Nanobody swaps against a WW domain-containing protein

The surface this nanobody covers is a patch of loops and neighbouring strands, where aromatic rings, prolines and leucines lie beside a few polar side chains. It belongs to a WW domain-containing protein from Pseudomonadota, and the sequence shown may be just one domain. All structures and binding effects here are computed estimates, which only experiments could confirm.

Target sequence: MTTASSLPPAWNQAPTDFNWCAQDENGDWYWYSVPPEPSIGGGVWRSHSRHQQFACPGTPNPNWLYSLRTRP

Starting nanobody: DVQLVESGGGSVQAGGSLRLSCAASGKTIYGLSMGWFRQAPGKEREGVAAGASVLGRTYYADSVKGRFTVSLDNAENTVYLQMNSLKPEDTALYYCAAGQLPPEGHLKPEEYDYWGQGTQVTVSS

In silico complex, binder last:
């Protein structure tokens, strides 16, 4: 479900094999090739740099923990 | 997209226990909200318990707090509901459901997209 703070990036923009996306607390969206893990105190989703790719900026999201999506 | 199959229902005496299972396929439960709902005859479907394994969070209806425990097993892609101290008013058809992680309304049926067939729980006095 899309929150009121921002819309997720479109899946047709995702790199091949990047089947996950999530928004950090600061509003930035990233694509992931493996399931990321939340760093609750840090406000960011974590993964190895080769499994993470910047997607787009967005509005800061205090509900960032609920932003994890899989490619439909 | 996600298939859910419940099992573990049955009949027990008041004060007894049952453990429900919900096997998921099609997608990992890691990125989903998983919920248990129930519906007694003549009543609306109500949320019982829910969990989001990626967040390590669980949610319970007030009527079941302290008696029911939801748990999620990512390796088996399965969700469980441990029901202890069962009461006759717990008698219902219990459903497993899956949806995207909602920021609130974790026990609201409208937040869930995929539903199992249900498993009957009957608690006699």
């Amino acid at each position: 479900m899309t929150t009121a703070s921002s819309l997720p990036p479109a899946w047709n923009q995702a790199p091949t094999d990047f089947n996950w996306c999530a928004q950090d607390e600061n509003g930035d969206w990233y694509w992931y090739s493996v399931p990321p893990e939340p760093s609750i105190g840090g406000g960011v989703w974590r993964s190895h740099s080769r499994h993470q790719q910047f997607a787009c900026p967005g509005t800061p999201n205090p509900n960032w923990l609920y932003s994890l999506r899989t490619r439909p | 997209d996600v298939q859910l199959v419940e099992s573990g229902g049955g009949s027990v005496q008041a004060g007894g226990s049952l453990r429900l299972s919900c096997a998921a396929s099609g997608k990992t439960i890691y990125g989903l909200s998983m919920g248990w709902f129930r519906q007694a005859p003549g009543k609306e479907r109500e949320g019982v318990a829910a969990g989001a394994s990626v967040l390590g969070r669980t949610y319970y209806a007030d009527s079941v707090k302290g008696r029911f425990t939801v748990s999620l097993d990512n390796a088996e892609n399965t969700v469980y509901l441990q029901m202890n101290s069962l009461k006759p008013e717990d008698t219902a058809l219990y459903y497993c459901a899956a949806g995207q992680l909602p920021p609130e309304g974790h026990l609201k049926p409208e937040e869930y997209d995929y539903w199992g067939q249900g498993t009957q729980v009957t608690v006699s006095s």

Numbering runs sequentially along each chain and follows no antibody scheme. At the start, the binder's CDR1 loop meets target W20, P35, P36, L68 and T70. CDR2 meets target W45, L65, Y66 and L68, and CDR3 meets target N63, Y66 and R69. Every swap is in the binder, and each mutant is built from and compared with the baseline, the best design so far.

1. Problem: Is predicted binding to the target preserved, improved or reduced following A52I? Solution: Improved, by a large margin. Binder A52, in CDR2, has no steady contact with the target, whereas I52 rests against target Y66. The larger, branched side chain probably fills space that alanine's methyl group cannot reach, burying more of the tyrosine ring. This mutant becomes the baseline.

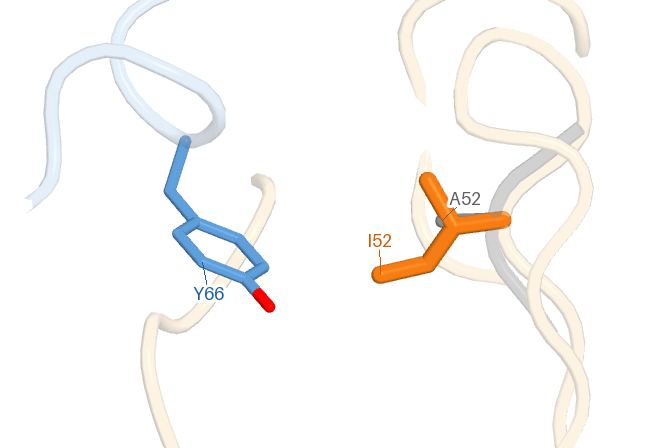
A52I beside target Y66, with the old side chain in gray, the new one in orange and target residues in blue. The close-ups each come from a single predicted structure, whose polar contacts are dashed; only those that persist from model to model count as bonds in the text.

2. Problem: Could I52L/L101H/P103K give the binder a tighter hold on the target? Solution: No, a much looser hold is predicted. In the baseline, binder I52 and the CDR3 residues L101 and P103 all lie against target Y66, and P103 also meets target N63. The mutant cannot be placed reliably on the target. Reshaping one nonpolar contact and making the others polar may disrupt the cradle around Y66, though no single swap can be blamed.

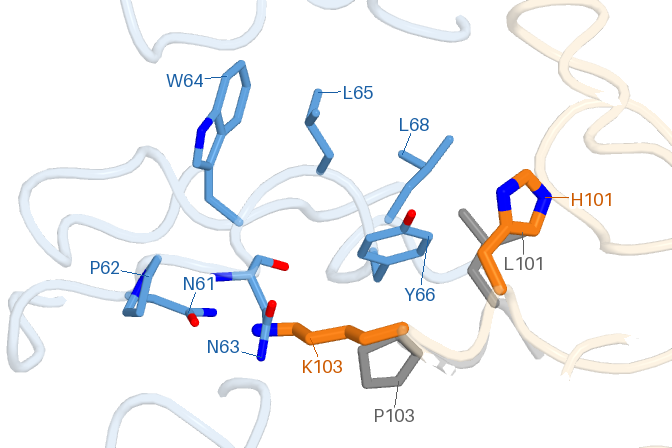
P103K and L101H laid onto the earlier design's pose, near target N63, L65, Y66 and L68.

3. Problem: How would you describe the impact of P103G on predicted binding? Solution: Negative, most likely. Binder P103 sits against target N63 and Y66, while glycine only grazes Y66. Elsewhere, binder Y59 regains a hydrogen bond to Y66 and binder H106 settles against it, but these do not make up the loss. Proline probably supplies both a nonpolar surface and stiffness in CDR3, and glycine offers neither. P103 stays.

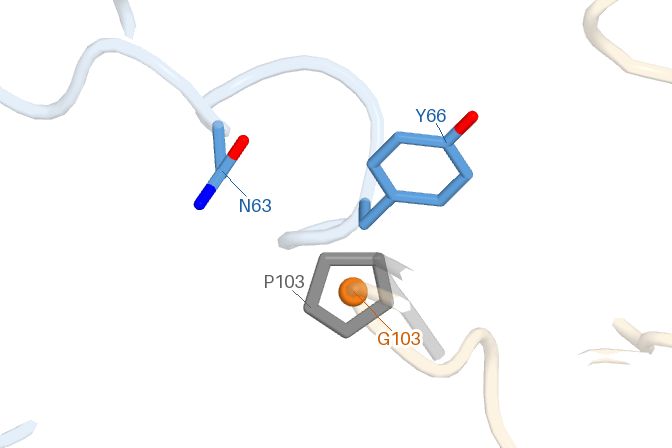
P103G with target N63 and Y66.

4. Problem: True or false: compared with the baseline, S53A changes predicted binding very little. Solution: True. Neither serine nor alanine at this CDR2 position makes a lasting contact with the target, so the hydroxyl group appears to matter little. The baseline keeps S53.

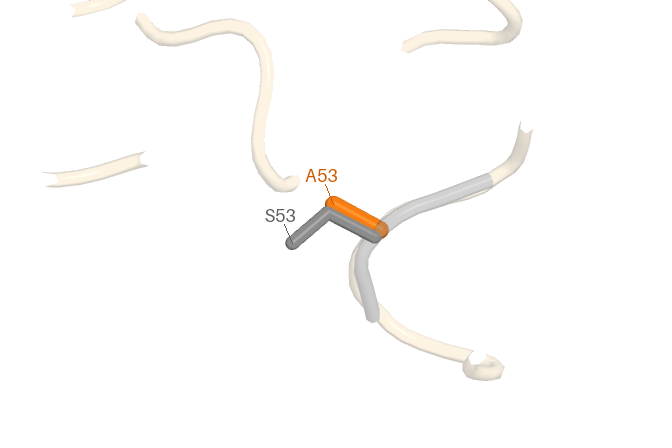
S53A, with no target residue close enough to be drawn.

5. Problem: What is your best estimate of whether Y30N strengthens, weakens or preserves binding? Solution: Weakens it greatly, by this estimate. Binder Y30, in CDR1, leans on target W20 and P35 and forms a hydrogen bond to the backbone of target P36. With asparagine, no dependable binding arrangement emerges. Its short amide can form hydrogen bonds, but presumably lacks the reach and the broad aromatic face that suit tryptophan and proline neighbours. Y30 stays.

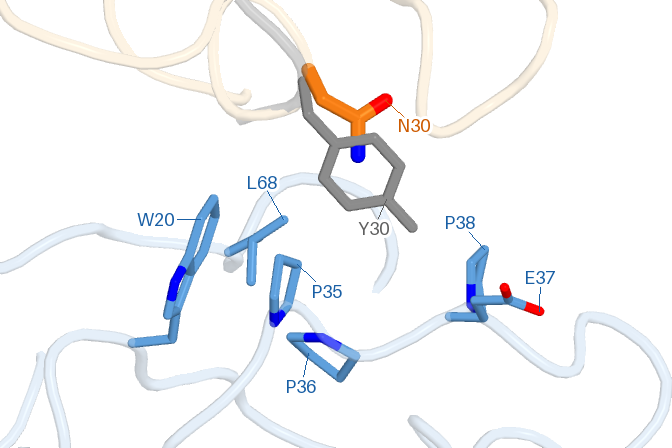
Y30N laid onto the earlier design's pose, near target W20, P35, P36 and L68.

6. Problem: Does V54K preserve, improve or reduce predicted binding? Solution: It reduces it sharply. Binder V54, in CDR2, nestles among target P38, W45 and L68, and the lysine mutant has no trustworthy position on the target. A long, charged side chain would probably be crowded in this nonpolar hollow and would shed water with no opposite charge to compensate. V54 stays.

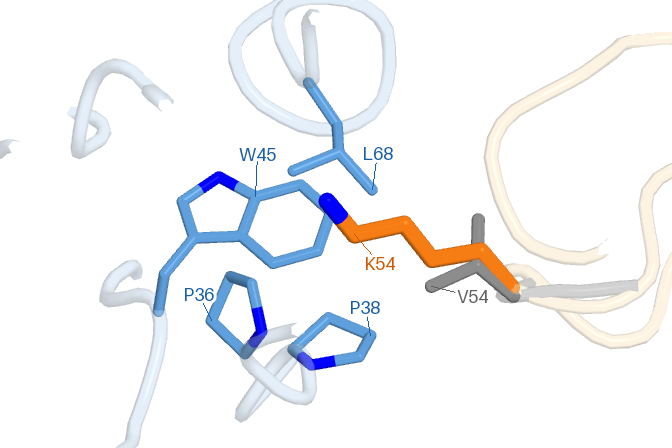
V54K laid onto the earlier design's pose, near target P36, P38, W45 and L68.

7. Problem: Could Y30R/L55F/P103K tighten the binder's hold? Solution: No, the modelled hold is far looser. The swaps affect every CDR: binder Y30 at target W20, P35 and P36, binder L55 at target L65 and Y66, and binder P103 at target N63 and Y66. How the mutant would dock is left uncertain. New charges on largely nonpolar surfaces and added bulk at position 55 are plausible causes, which this mutant cannot separate. The baseline is unchanged.

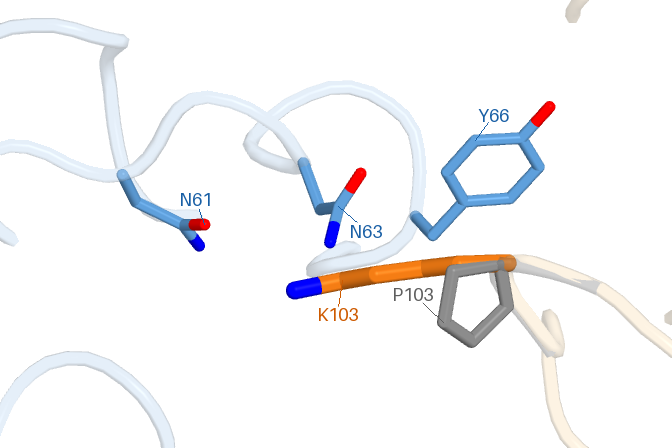
P103K laid onto the earlier design's pose, near target N61, N63 and Y66.

8. Problem: What impact would you expect Y30H to have on binding? Solution: Strongly negative, most likely. Histidine keeps an aromatic ring at this CDR1 position, yet the prediction settles on no convincing complex. Its smaller, more polar ring probably cannot cover target W20 and P35 while also reaching the P36 backbone, as tyrosine does. Together with Y30N, this suggests that size and reach matter here. Y30 stays.

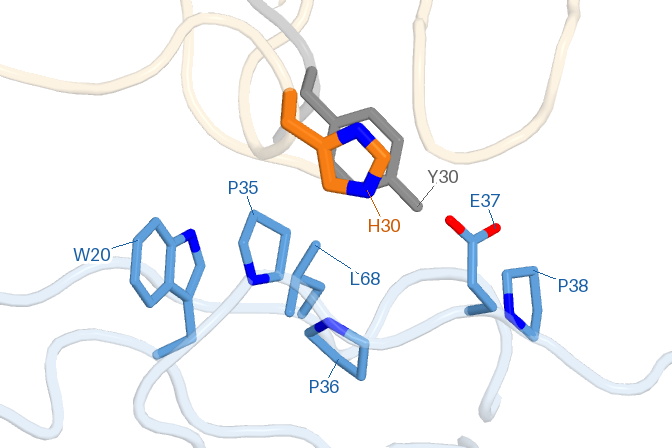
Y30H with target W20, P35, P36 and L68.

9. Problem: True or false: L55F alone leaves predicted binding close to that of the baseline. Solution: False; it deteriorates badly. Binder L55, in CDR2, fits against target L65 and Y66, but the phenylalanine mutant cannot be positioned with confidence. Both side chains are hydrophobic, so the likely difficulty is shape, with a rigid ring too big for leucine's space. This swap could by itself account for the outcome of mutant 7. L55 stays.

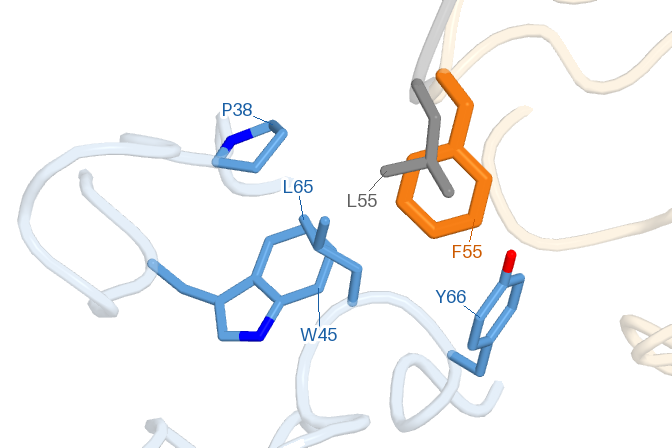
L55F with target P38, W45, L65 and Y66.

10. Problem: By your best estimate, does Y30V/R57I/Y59G strengthen, weaken or preserve binding? Solution: Weakens it severely, by this estimate. In the baseline, binder Y30 spans target W20, P35 and P36, while in CDR2, R57 forms a hydrogen bond to target Y66 and Y59 brushes it. The mutant yields no reliable arrangement. Losing Y30 is a likely contributor, given the single swaps there, but the other changes may add to the damage. None is kept.

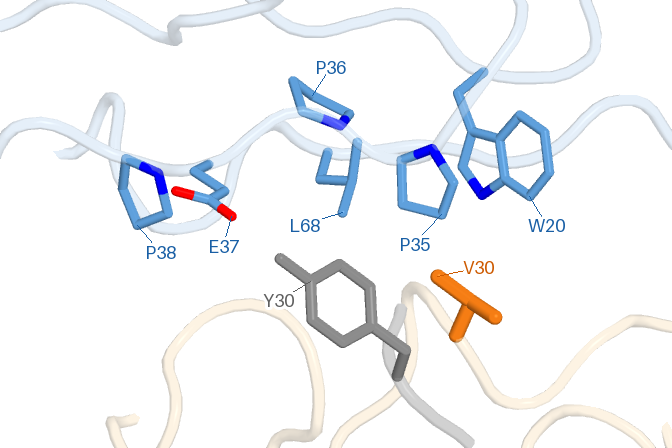
Y30V with target W20, P35, P36 and L68.

11. Problem: Is predicted binding preserved, improved or reduced following L55Y? Solution: Greatly reduced. Where leucine lies against target L65 and Y66, tyrosine leaves the binder's placement unresolved. It has the bulk of phenylalanine plus a hydroxyl group, so the result supports the inference that a large ring fits poorly here. L55 stays.

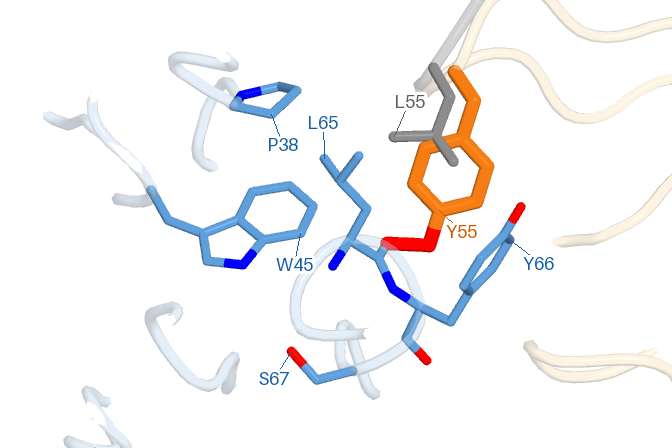
L55Y with target P38, W45, L65 and Y66.

12. Problem: Could L55K give the binder a tighter hold? Solution: No, a far looser one is expected. Leucine's contact with target L65 and Y66 again gives way to an uncertain complex. Lysine is flexible, but it is also longer and charged. All the replacements tried are consistent with a site that needs a compact, nonpolar side chain. L55 stays.

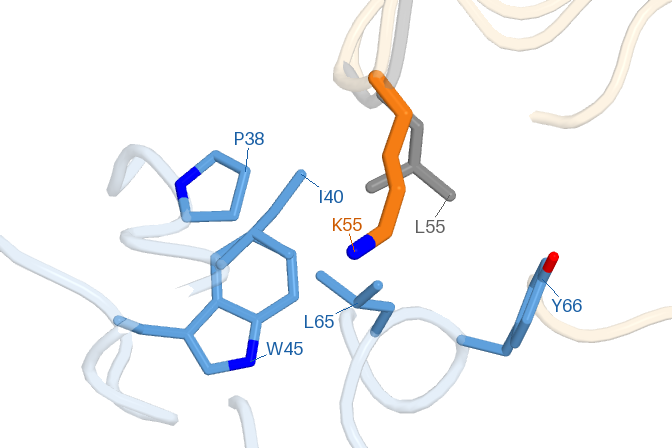
L55K laid onto the earlier design's pose, near target W45, L65 and Y66.

13. Problem: How would you describe the impact of L101V on predicted binding? Solution: Very negative, most likely. Binder L101 presses against target Y66, whereas valine makes only glancing contact. Valine is nonpolar too, but is one carbon shorter and branches nearer the backbone, so it probably leaves a gap beside the ring. L101 stays.

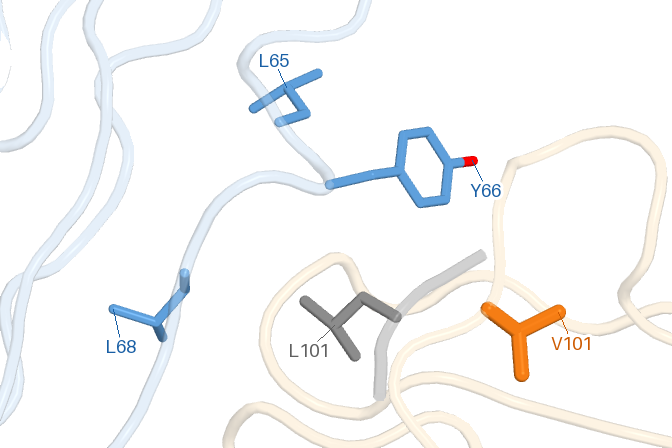
L101V with target L65, Y66 and L68.

14. Problem: True or false: compared with the baseline, R57L/P102V/E111Y changes predicted binding very little. Solution: False; it improves. Binder R57 gives up its hydrogen bond to target Y66, which L57 only skims. In CDR3, position 102 has marginal contact with Y66 as either proline or valine, and position 111 has no steady target contact before or after. These contacts do not explain the gain, and no swap can take individual credit, but the R57 hydrogen bond appears dispensable in this combination. The mutant becomes the baseline, with all three swaps.

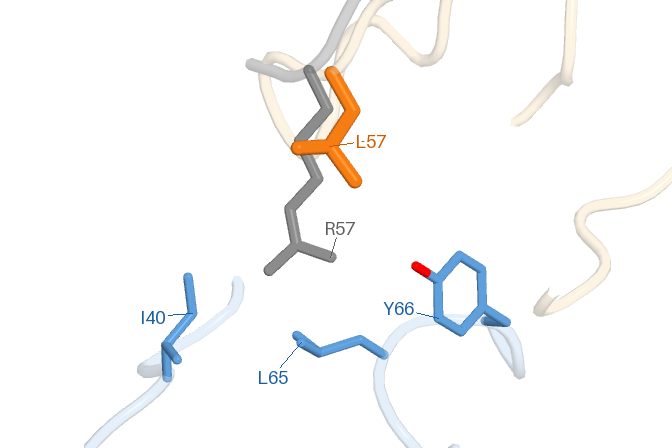
R57L with target I40, L65 and Y66.

15. Problem: Would you estimate that L55F/L101S/P103T strengthens, weakens or preserves binding? Solution: Weakens it greatly, by this estimate. Binder L55, L101 and P103 all border target Y66, with L55 also against target L65 and P103 against target N63. No credible docking arrangement remains. L55F is damaging alone in an earlier baseline, and small polar replacements in CDR3 plausibly uncover more of Y66, though their shares are unknown. The baseline stands.

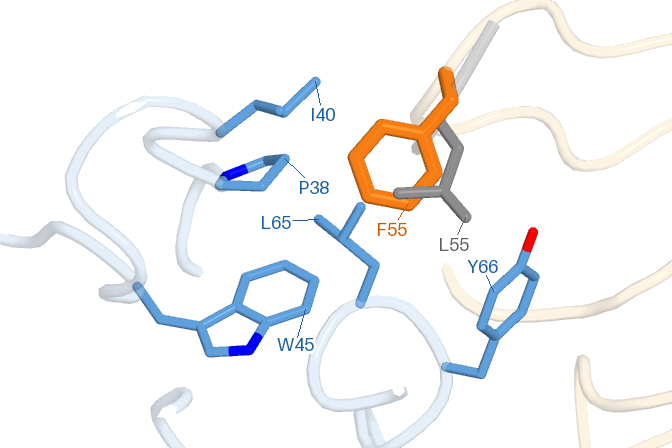
L55F laid onto the earlier design's pose, near target W45, L65 and Y66.

16. Problem: Is predicted binding preserved, improved or reduced following T28S? Solution: Preserved. Threonine and serine at this CDR1 position both rest on target W20, so threonine's extra methyl group seems unnecessary for the contact. With no clear gain, the baseline keeps T28.

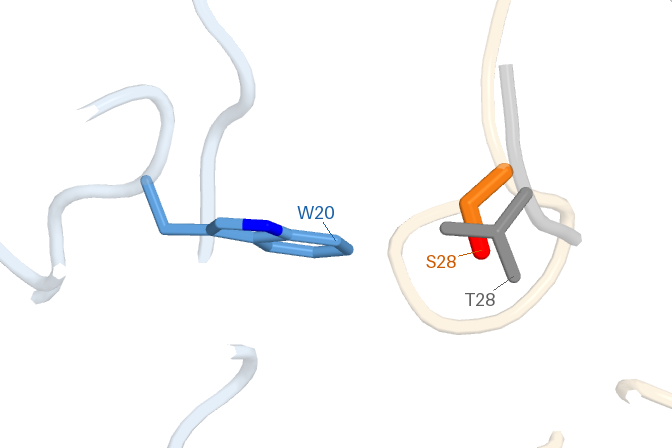
T28S with target W20.

17. Problem: Could S53A give the present baseline a tighter hold? Solution: No, the predicted hold stays similar. As in mutant 4, neither serine nor alanine steadily engages the target, so there is little contact to gain or lose. S53 stays.

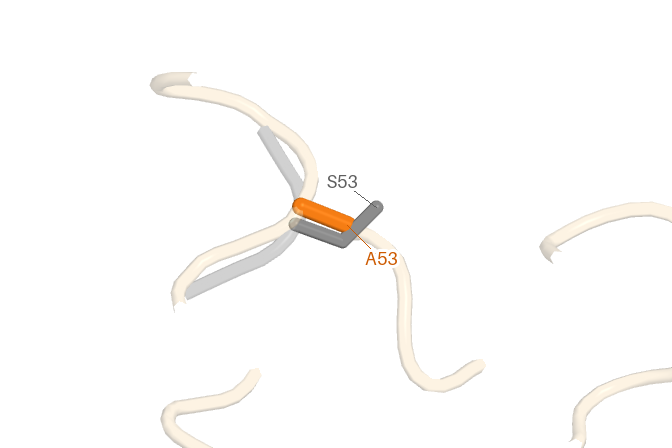
S53A, with no target residue near enough to appear.

The best design overall is mutant 14, which carries A52I/R57L/P102V/E111Y. It is predicted to bind far better than the starting nanobody, although its modelled interface is only moderately certain.

Final nanobody: DVQLVESGGGSVQAGGSLRLSCAASGKTIYGLSMGWFRQAPGKEREGVAAGISVLGLTYYADSVKGRFTVSLDNAENTVYLQMNSLKPEDTALYYCAAGQLVPEGHLKPEYYDYWGQGTQVTVSS

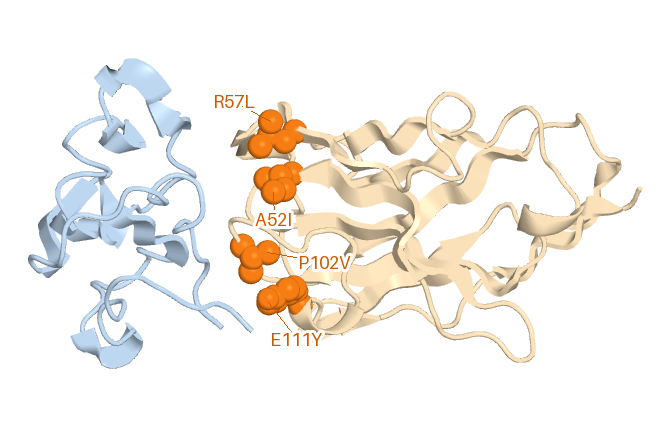
The whole final complex, with the target in pale blue, the binder in pale orange and side chains that differ from the start as orange spheres.

The predictions favor a binder that surrounds target Y66 with well-fitted nonpolar side chains: isoleucine at binder position 52, leucine at 55 and 101, and proline at 103. They also favor a small hydrophobic residue such as valine at 54, against target P38, W45 and L68, and tyrosine at 30, which in the final design covers target W20, P35 and L68 and bonds to the P36 backbone. Binder K27 and Q100 form hydrogen bonds to target T70 and R69, but no swap tests their importance. Position 28 accepts serine or threonine, position 53 accepts serine or alanine, and L57, V102 and Y111 are supported only as a set.

The predictions disfavor lysine at binder positions 54 and 55, large rings at 55, smaller side chains at 30, and shortening L101 to valine or P103 to glycine. On this surface, they reward a hydrophobic side chain when its length and shape match the space available.